# Substitutions in a minibinder against general odorant-binding protein 2

The target is general odorant-binding protein 2 from Antheraea pernyi.

Target sequence: TAEVMSHVTAHFGKALEECRDESGLSPEILNEFKHFWSEDFDVVHRELGCAIICMSNKFSLLKDDTRIHHVNMHDYVKSFPNGEVLSAKMVNLIHNCEKQYDDITDECDRVVKVAACFKVDAKKEGIAPEVAMIEAVIEKY

Starting binder: NSPIVKELLDIITELAYKVMTPEQYEEFYDKIDEVFDKGEITLEDAFELLDIALEALEEKLAQ

Computed backbone of the complex, before any changes:
Amino acid sequence: TAEVMSHVTAHFGKALEECRDESGLSPEILNEFKHFWSEDFDVVHRELGCAIICMSNKFSLLKDDTRIHHVNMHDYVKSFPNGEVLSAKMVNLIHNCEKQYDDITDECDRVVKVAACFKVDAKKEGIAPEVAMIEAVIEKY
Amino acid sequence: NSPIVKELLDIITELAYKVMTPEQYEEFYDKIDEVFDKGEITLEDAFELLDIALEALEEKLAQ
């Protein structure tokens, strides 16, 4: 399922450049979205949270309250090769992280903490891709 | 929470995804949150969630 996540990351990451101006996310913080998964990348910048919201909205992955749209996220993940093996786990990991930070009012601050939590939990579950895996499929998207 | 209960929850949420409307599915996650707010999820809690998903399946099949 790390292979499926590499496809998800590659496709989702294509929206990054469209979201830089809105979010204020500089290339110096994150030049390409594939590096989100890098061991030395800290998921801490508010601008990244804003960027993730913008990117998620490009694919209709959020509800009006900027929490995941559970059906749309399932549909999105299932659209990738073998995505059915990842979809429920990914949705549930994200949902659980959202519960932990539900009290944060600033949407960008909340989303970056949710993303950091998701990265940690995905690594624990063995579904976090290596950057090289993402590079191998990035041309398909 | 035990690994088996977590796997069961993934299975239950996948069933609910297949049979519920998007609105029902979002409400289903509210129910899951109520269960988790009580502390560690038990097998009894998982069966309660499963019953909800099965009821939704029965409604879908009756249409």

All structures and outcomes here are computed predictions, and no binding has been measured.

## Helix 2 and the scaffold behind it

The first variant, K60F in binder helix 3, is predicted to be tolerated, performing about as well as the starting design. Neither lysine nor phenylalanine makes a lasting target contact here, which may be why trading a charge for an aromatic ring matters so little. The starting design remains the running best.

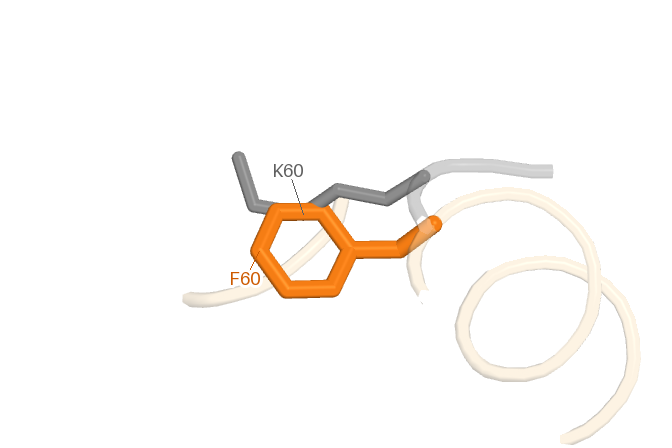
Binder substitution K60F, with the old side chain in gray and the new in orange; target residues, blue when present, are too distant to appear. Here and below, any dashes link polar atoms that lie close in one sampled model; some don't hold up in repeat predictions, and the text doesn't count them.

With P22Y in helix 2, predicted binding is weaker. The proline rests against target V71, and tyrosine keeps that contact while also reaching target H69. However, binder E26 loses its packing against target K63 and its hydrogen bond to the backbone of target H70, so the larger ring may unsettle its neighbours.

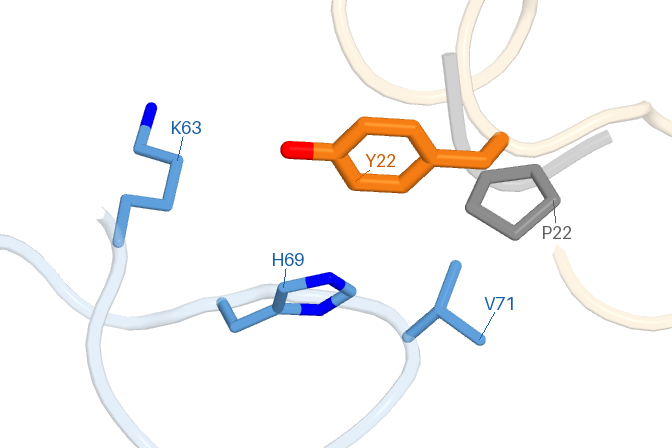
P22Y beside target K63, H69 and V71.

D33E is predicted to be severely damaging. The aspartate hydrogen-bonds to target H95 and lies against target K99, whereas the glutamate variant cannot be placed reliably on the target. The charge is unchanged, which suggests that an extra methylene puts the carboxylate out of position.

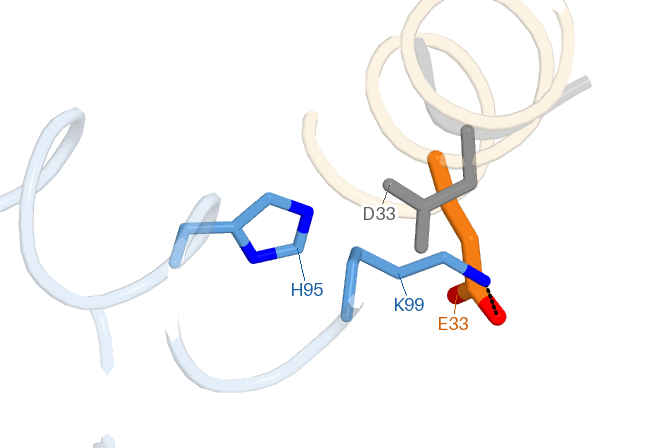
D33E with target H95 and K99.

Y25F is predicted to weaken binding. Both rings sit against target H70, V71 and H74, but phenylalanine lacks the hydroxyl, and the hydrogen bond to H74 disappears. That polar link probably contributes something that ring packing alone cannot.

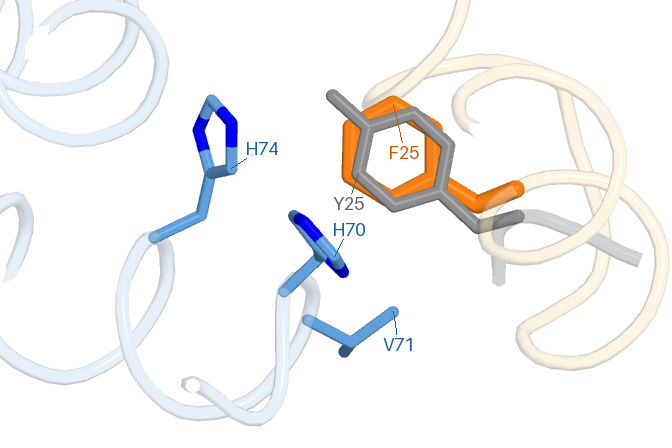
Y25F among target H70, V71 and H74.

V35A is predicted to be slightly advantageous and is carried forward in the new running best. Neither side chain holds a contact with the target. Elsewhere, binder D10 gains packing against target K89, as does binder T13 against target A88 and N92, while binder E26 loses its links to target K63 and the H70 backbone. The smaller, helix-friendly alanine may let the bundle settle a little differently.

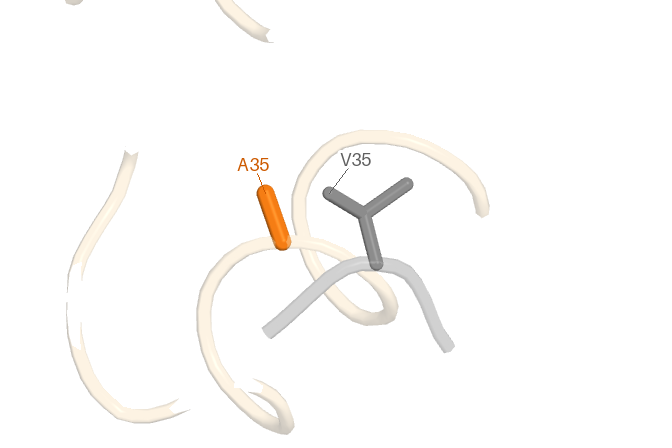
V35A, with no target residue near enough to show.

On this background, L49F in helix 3 is predicted to be tolerated, with no real gain, and is not kept. Both residues stay clear of the target. Binder E26 gains packing on target H70, but helix 1 gives up contacts with target S87, A88 and N92, and these shifts may cancel out.

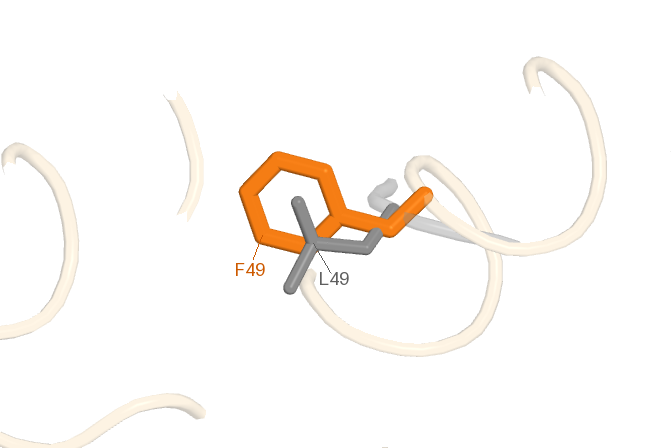
L49F, with no target residue within drawing range.

Predicted binding is much weaker with D33H. In the running best, the aspartate forms a hydrogen bond to target H95 and a salt bridge to target K99. Histidine is bulkier and has no negative charge to offer the lysine, a plausible reason why no dependable bound arrangement emerges.

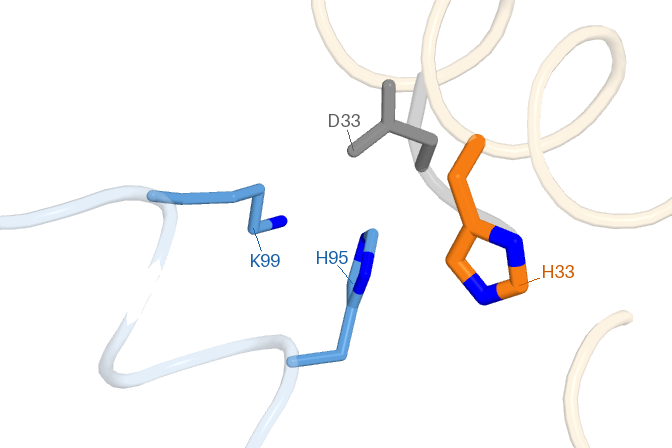
D33H next to target H95 and K99.

F36N is predicted to strengthen binding and joins V35A in the running best. The phenylalanine leans on target H95 and N96, while asparagine makes no persistent target contact. Binder E26 recovers its salt bridge to target K63 and its bond to the target H70 backbone, although helix 1 loses some contacts. Perhaps the large ring hinders the seating of helix 2: a side chain can touch the target without helping.

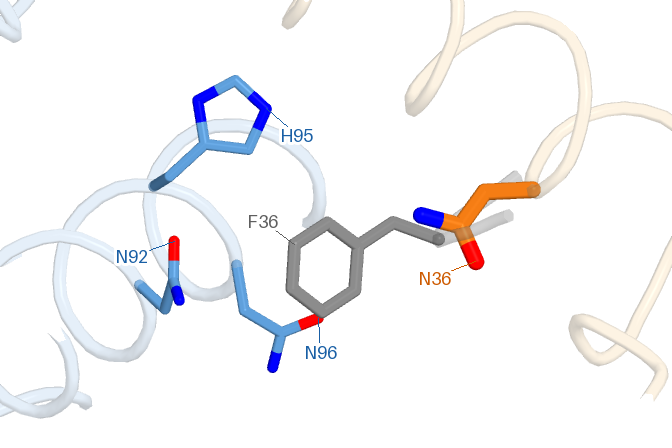
F36N near target N92, H95 and N96.

Tried again, now alongside V35A and F36N, L49F is predicted to be advantageous and enters the running best. Position 49 still has no lasting target contact, so the effect is presumably passed through the bundle. Binder Y29 gains packing on target V91, binder D33 gains packing on target H95, and binder E14 exchanges its salt bridge with target K78 for a hydrogen bond to target S87. Some packing on target H70 and V71 is lost. Only F36N distinguishes this background from the earlier one, so the value of L49F appears to depend on it.

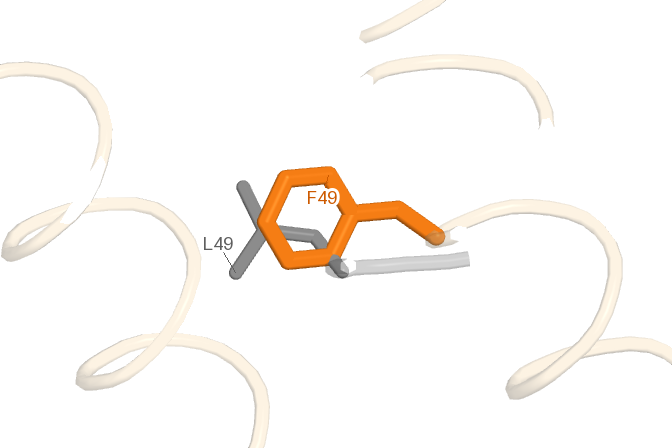
L49F in close-up, with the target too far away to draw.

## Helix 1 and the contact face of helix 2

Y17N in helix 1 is predicted to be tolerated, leaving the running best as it is. The tyrosine lies across target H74, D75 and K78 and hydrogen-bonds to D75. Asparagine keeps the H74 contact and bonds to K78 instead, while binder E14 and K18 come to rest on target E84. These new contacts may offset the missing ring.

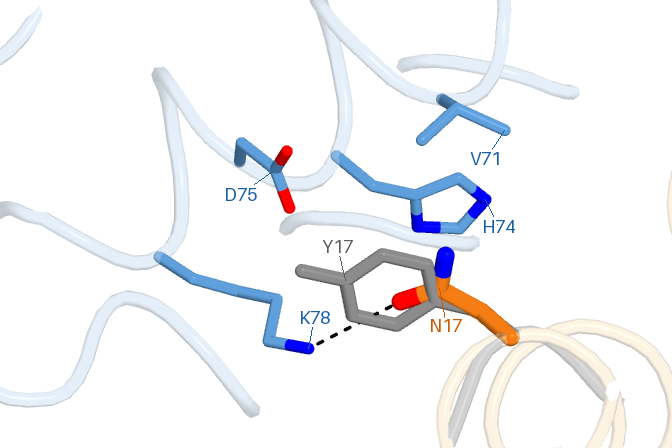
Y17N facing target V71, H74, D75 and K78.

Y17S is predicted to weaken binding greatly. Like asparagine, serine touches target H74 and hydrogen-bonds to target K78, giving up the tyrosine's bond to target D75. The contacts at this position do not explain why the two variants fare so differently.

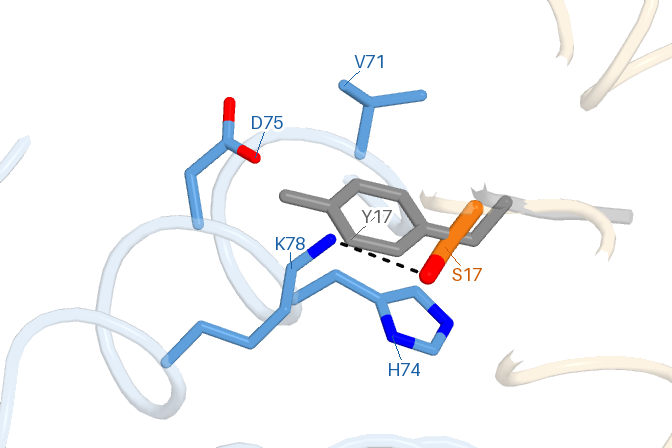
Y17S with target V71, H74, D75 and K78.

Back in helix 2, D33Y is predicted to be highly damaging. Tyrosine still lies against target H95 and K99 and adds a hydrogen bond to target N96, but both the H95 hydrogen bond and the K99 salt bridge are gone. A neutral ring seems a poor replacement for a carboxylate that engages both partners.

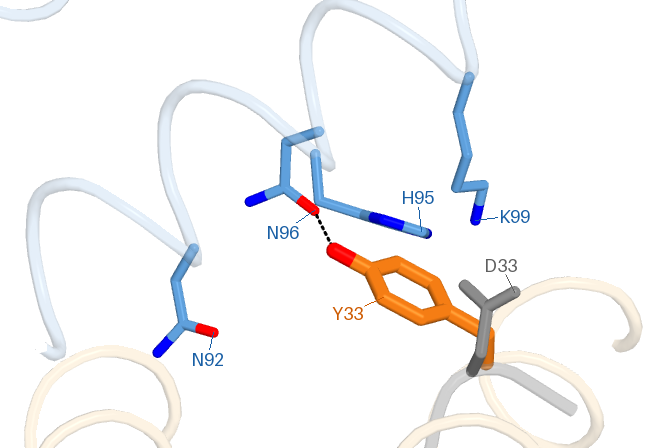
D33Y among target N92, H95, N96 and K99.

With Y29L, predicted binding is far weaker. The tyrosine spans target H70, V91 and H95 and hydrogen-bonds to target N92. With leucine, the binder's placement becomes uncertain, suggesting that hydrophobicity without the ring's reach and hydroxyl is insufficient.

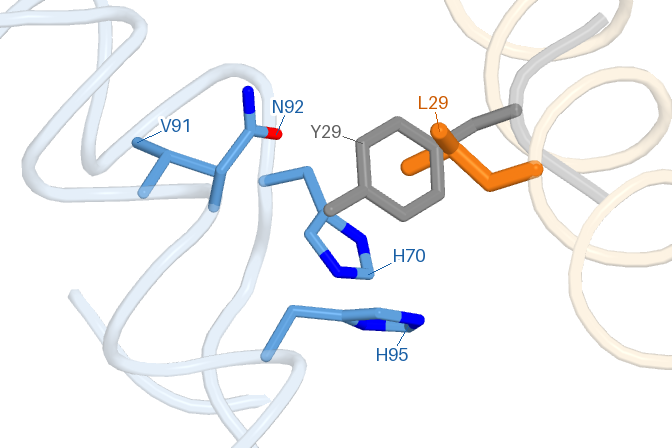
Y29L beside target H70, V91, N92 and H95.

Y29N is predicted to be severely damaging too, and again the complex cannot be modelled with confidence. Asparagine can form hydrogen bonds, but it is probably too short to reach target N92 while covering the surface that tyrosine does. These two variants do not separate the ring's contribution from the hydroxyl's.

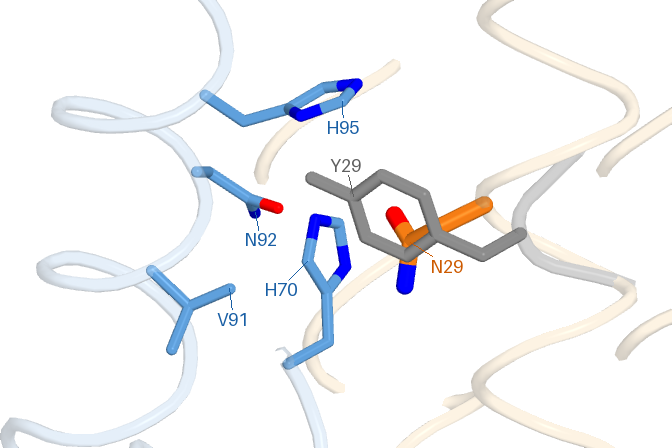
Y29N with target H70, V91, N92 and H95.

P22D is predicted to weaken binding sharply. In the running best, proline only grazes target V71, whereas aspartate presses a charged group against this nonpolar residue. Contacts shift elsewhere, with new salt bridges to target K63 and K78 but lost packing on target K89 and V91. Since tyrosine also fares worse here, proline's rigidity at the start of helix 2 may matter more than added contact.

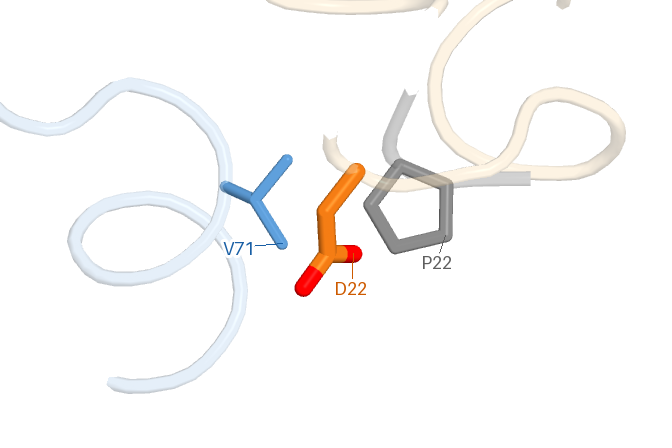
P22D next to target V71.

D33T gives much weaker predicted binding. Threonine retains only the packing against target H95, losing the hydrogen bond to it and all contact with target K99. Being small and polar is apparently not enough at this position.

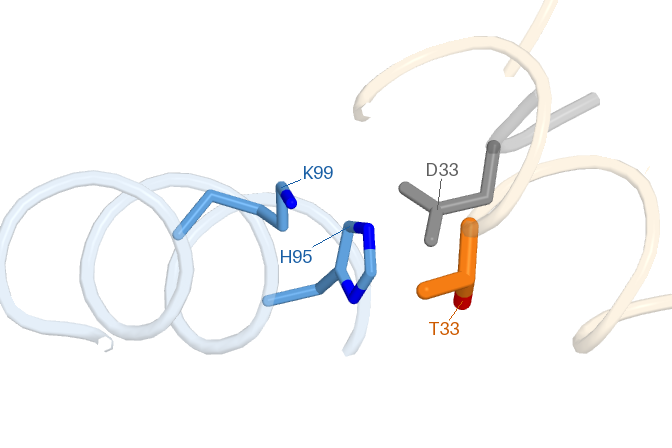
D33T beside target H95 and K99.

Y17Q is predicted to be highly damaging. The tyrosine's contacts with target H74, D75 and K78 give way to a complex too uncertain to interpret. Glutamine is just one methylene longer than the tolerated asparagine, so the exact placement of the amide may be important.

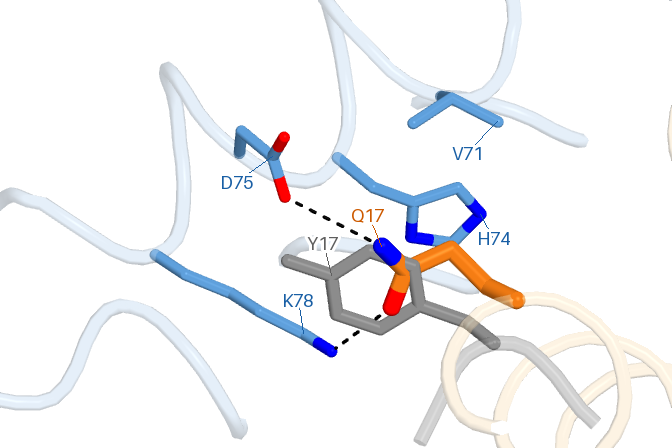
Y17Q near target V71, H74, D75 and K78.

Predicted binding is far weaker with D33V, and no reliable docking is found. Valine's side chain can supply neither the hydrogen bond to target H95 nor the salt bridge to target K99. Together, the variants here point to a need for both aspartate's charge and its short reach.

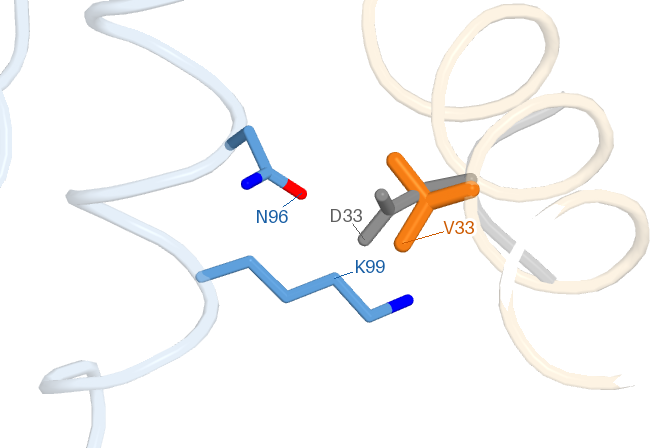
D33V with target N96 and K99, the old binder superimposed on the new pose.

E7F in helix 1 is predicted to weaken binding greatly. Neither residue engages the target consistently, so direct contacts do not account for this. Elsewhere, salt bridges form to target K78 and E125, while binder D10 and Y29 lose packing on target K89 and V91, and binder E14 loses its bond to target S87. Removing a negative charge near K89 might contribute.

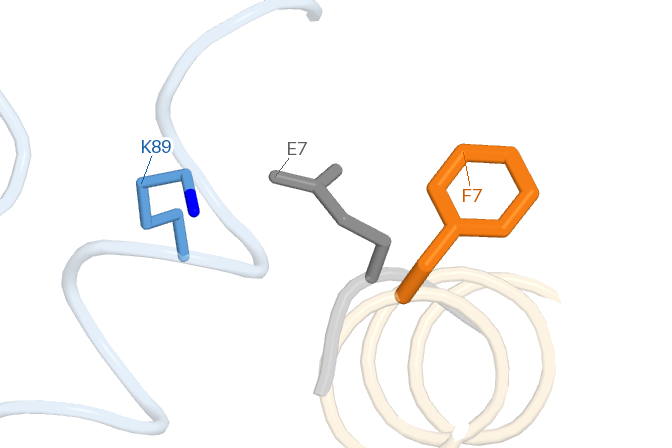
E7F near target K89.

## What the target wants from a binder

The best design overall carries V35A, F36N and L49F. Its predicted binding is much stronger than that of the starting design, and its interface is modelled with confidence.

Final binder: NSPIVKELLDIITELAYKVMTPEQYEEFYDKIDEANDKGEITLEDAFEFLDIALEALEEKLAQ

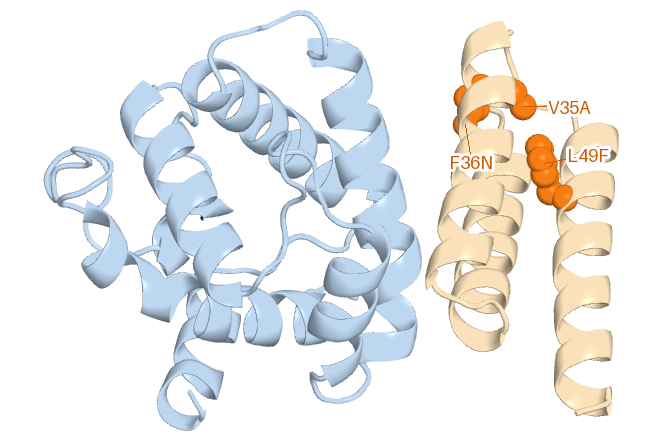
The final complex, with the target in pale blue, the binder in pale orange and the side chains from V35A, F36N and L49F as orange spheres.

On binder helix 2, the predictions favor an aspartate at 33 to engage target H95 and K99, a tyrosine at 29 to cover target H70, V91 and H95 and bond to N92, and a tyrosine at 25 to bond to target H74. Proline is preferred at 22. On helix 1, position 17 suits tyrosine against target H74, D75 and K78, and it accepts asparagine but not serine or glutamine.

Polar contacts complete the modelled interface, though none is tested by substitution. Binder D10 and D37 pair with target K89 and K99, respectively, while binder T13, E14 and E26 hydrogen-bond in turn to target N92, S87 and H70.

The predictions disfavor lengthening or neutralizing binder D33, shrinking Y29, removing the Y25 hydroxyl, or putting phenylalanine at 7. They favor keeping those residues and adjusting the scaffold around them, with a small side chain at 35, asparagine in place of the ring at 36 and, once that is present, phenylalanine at 49.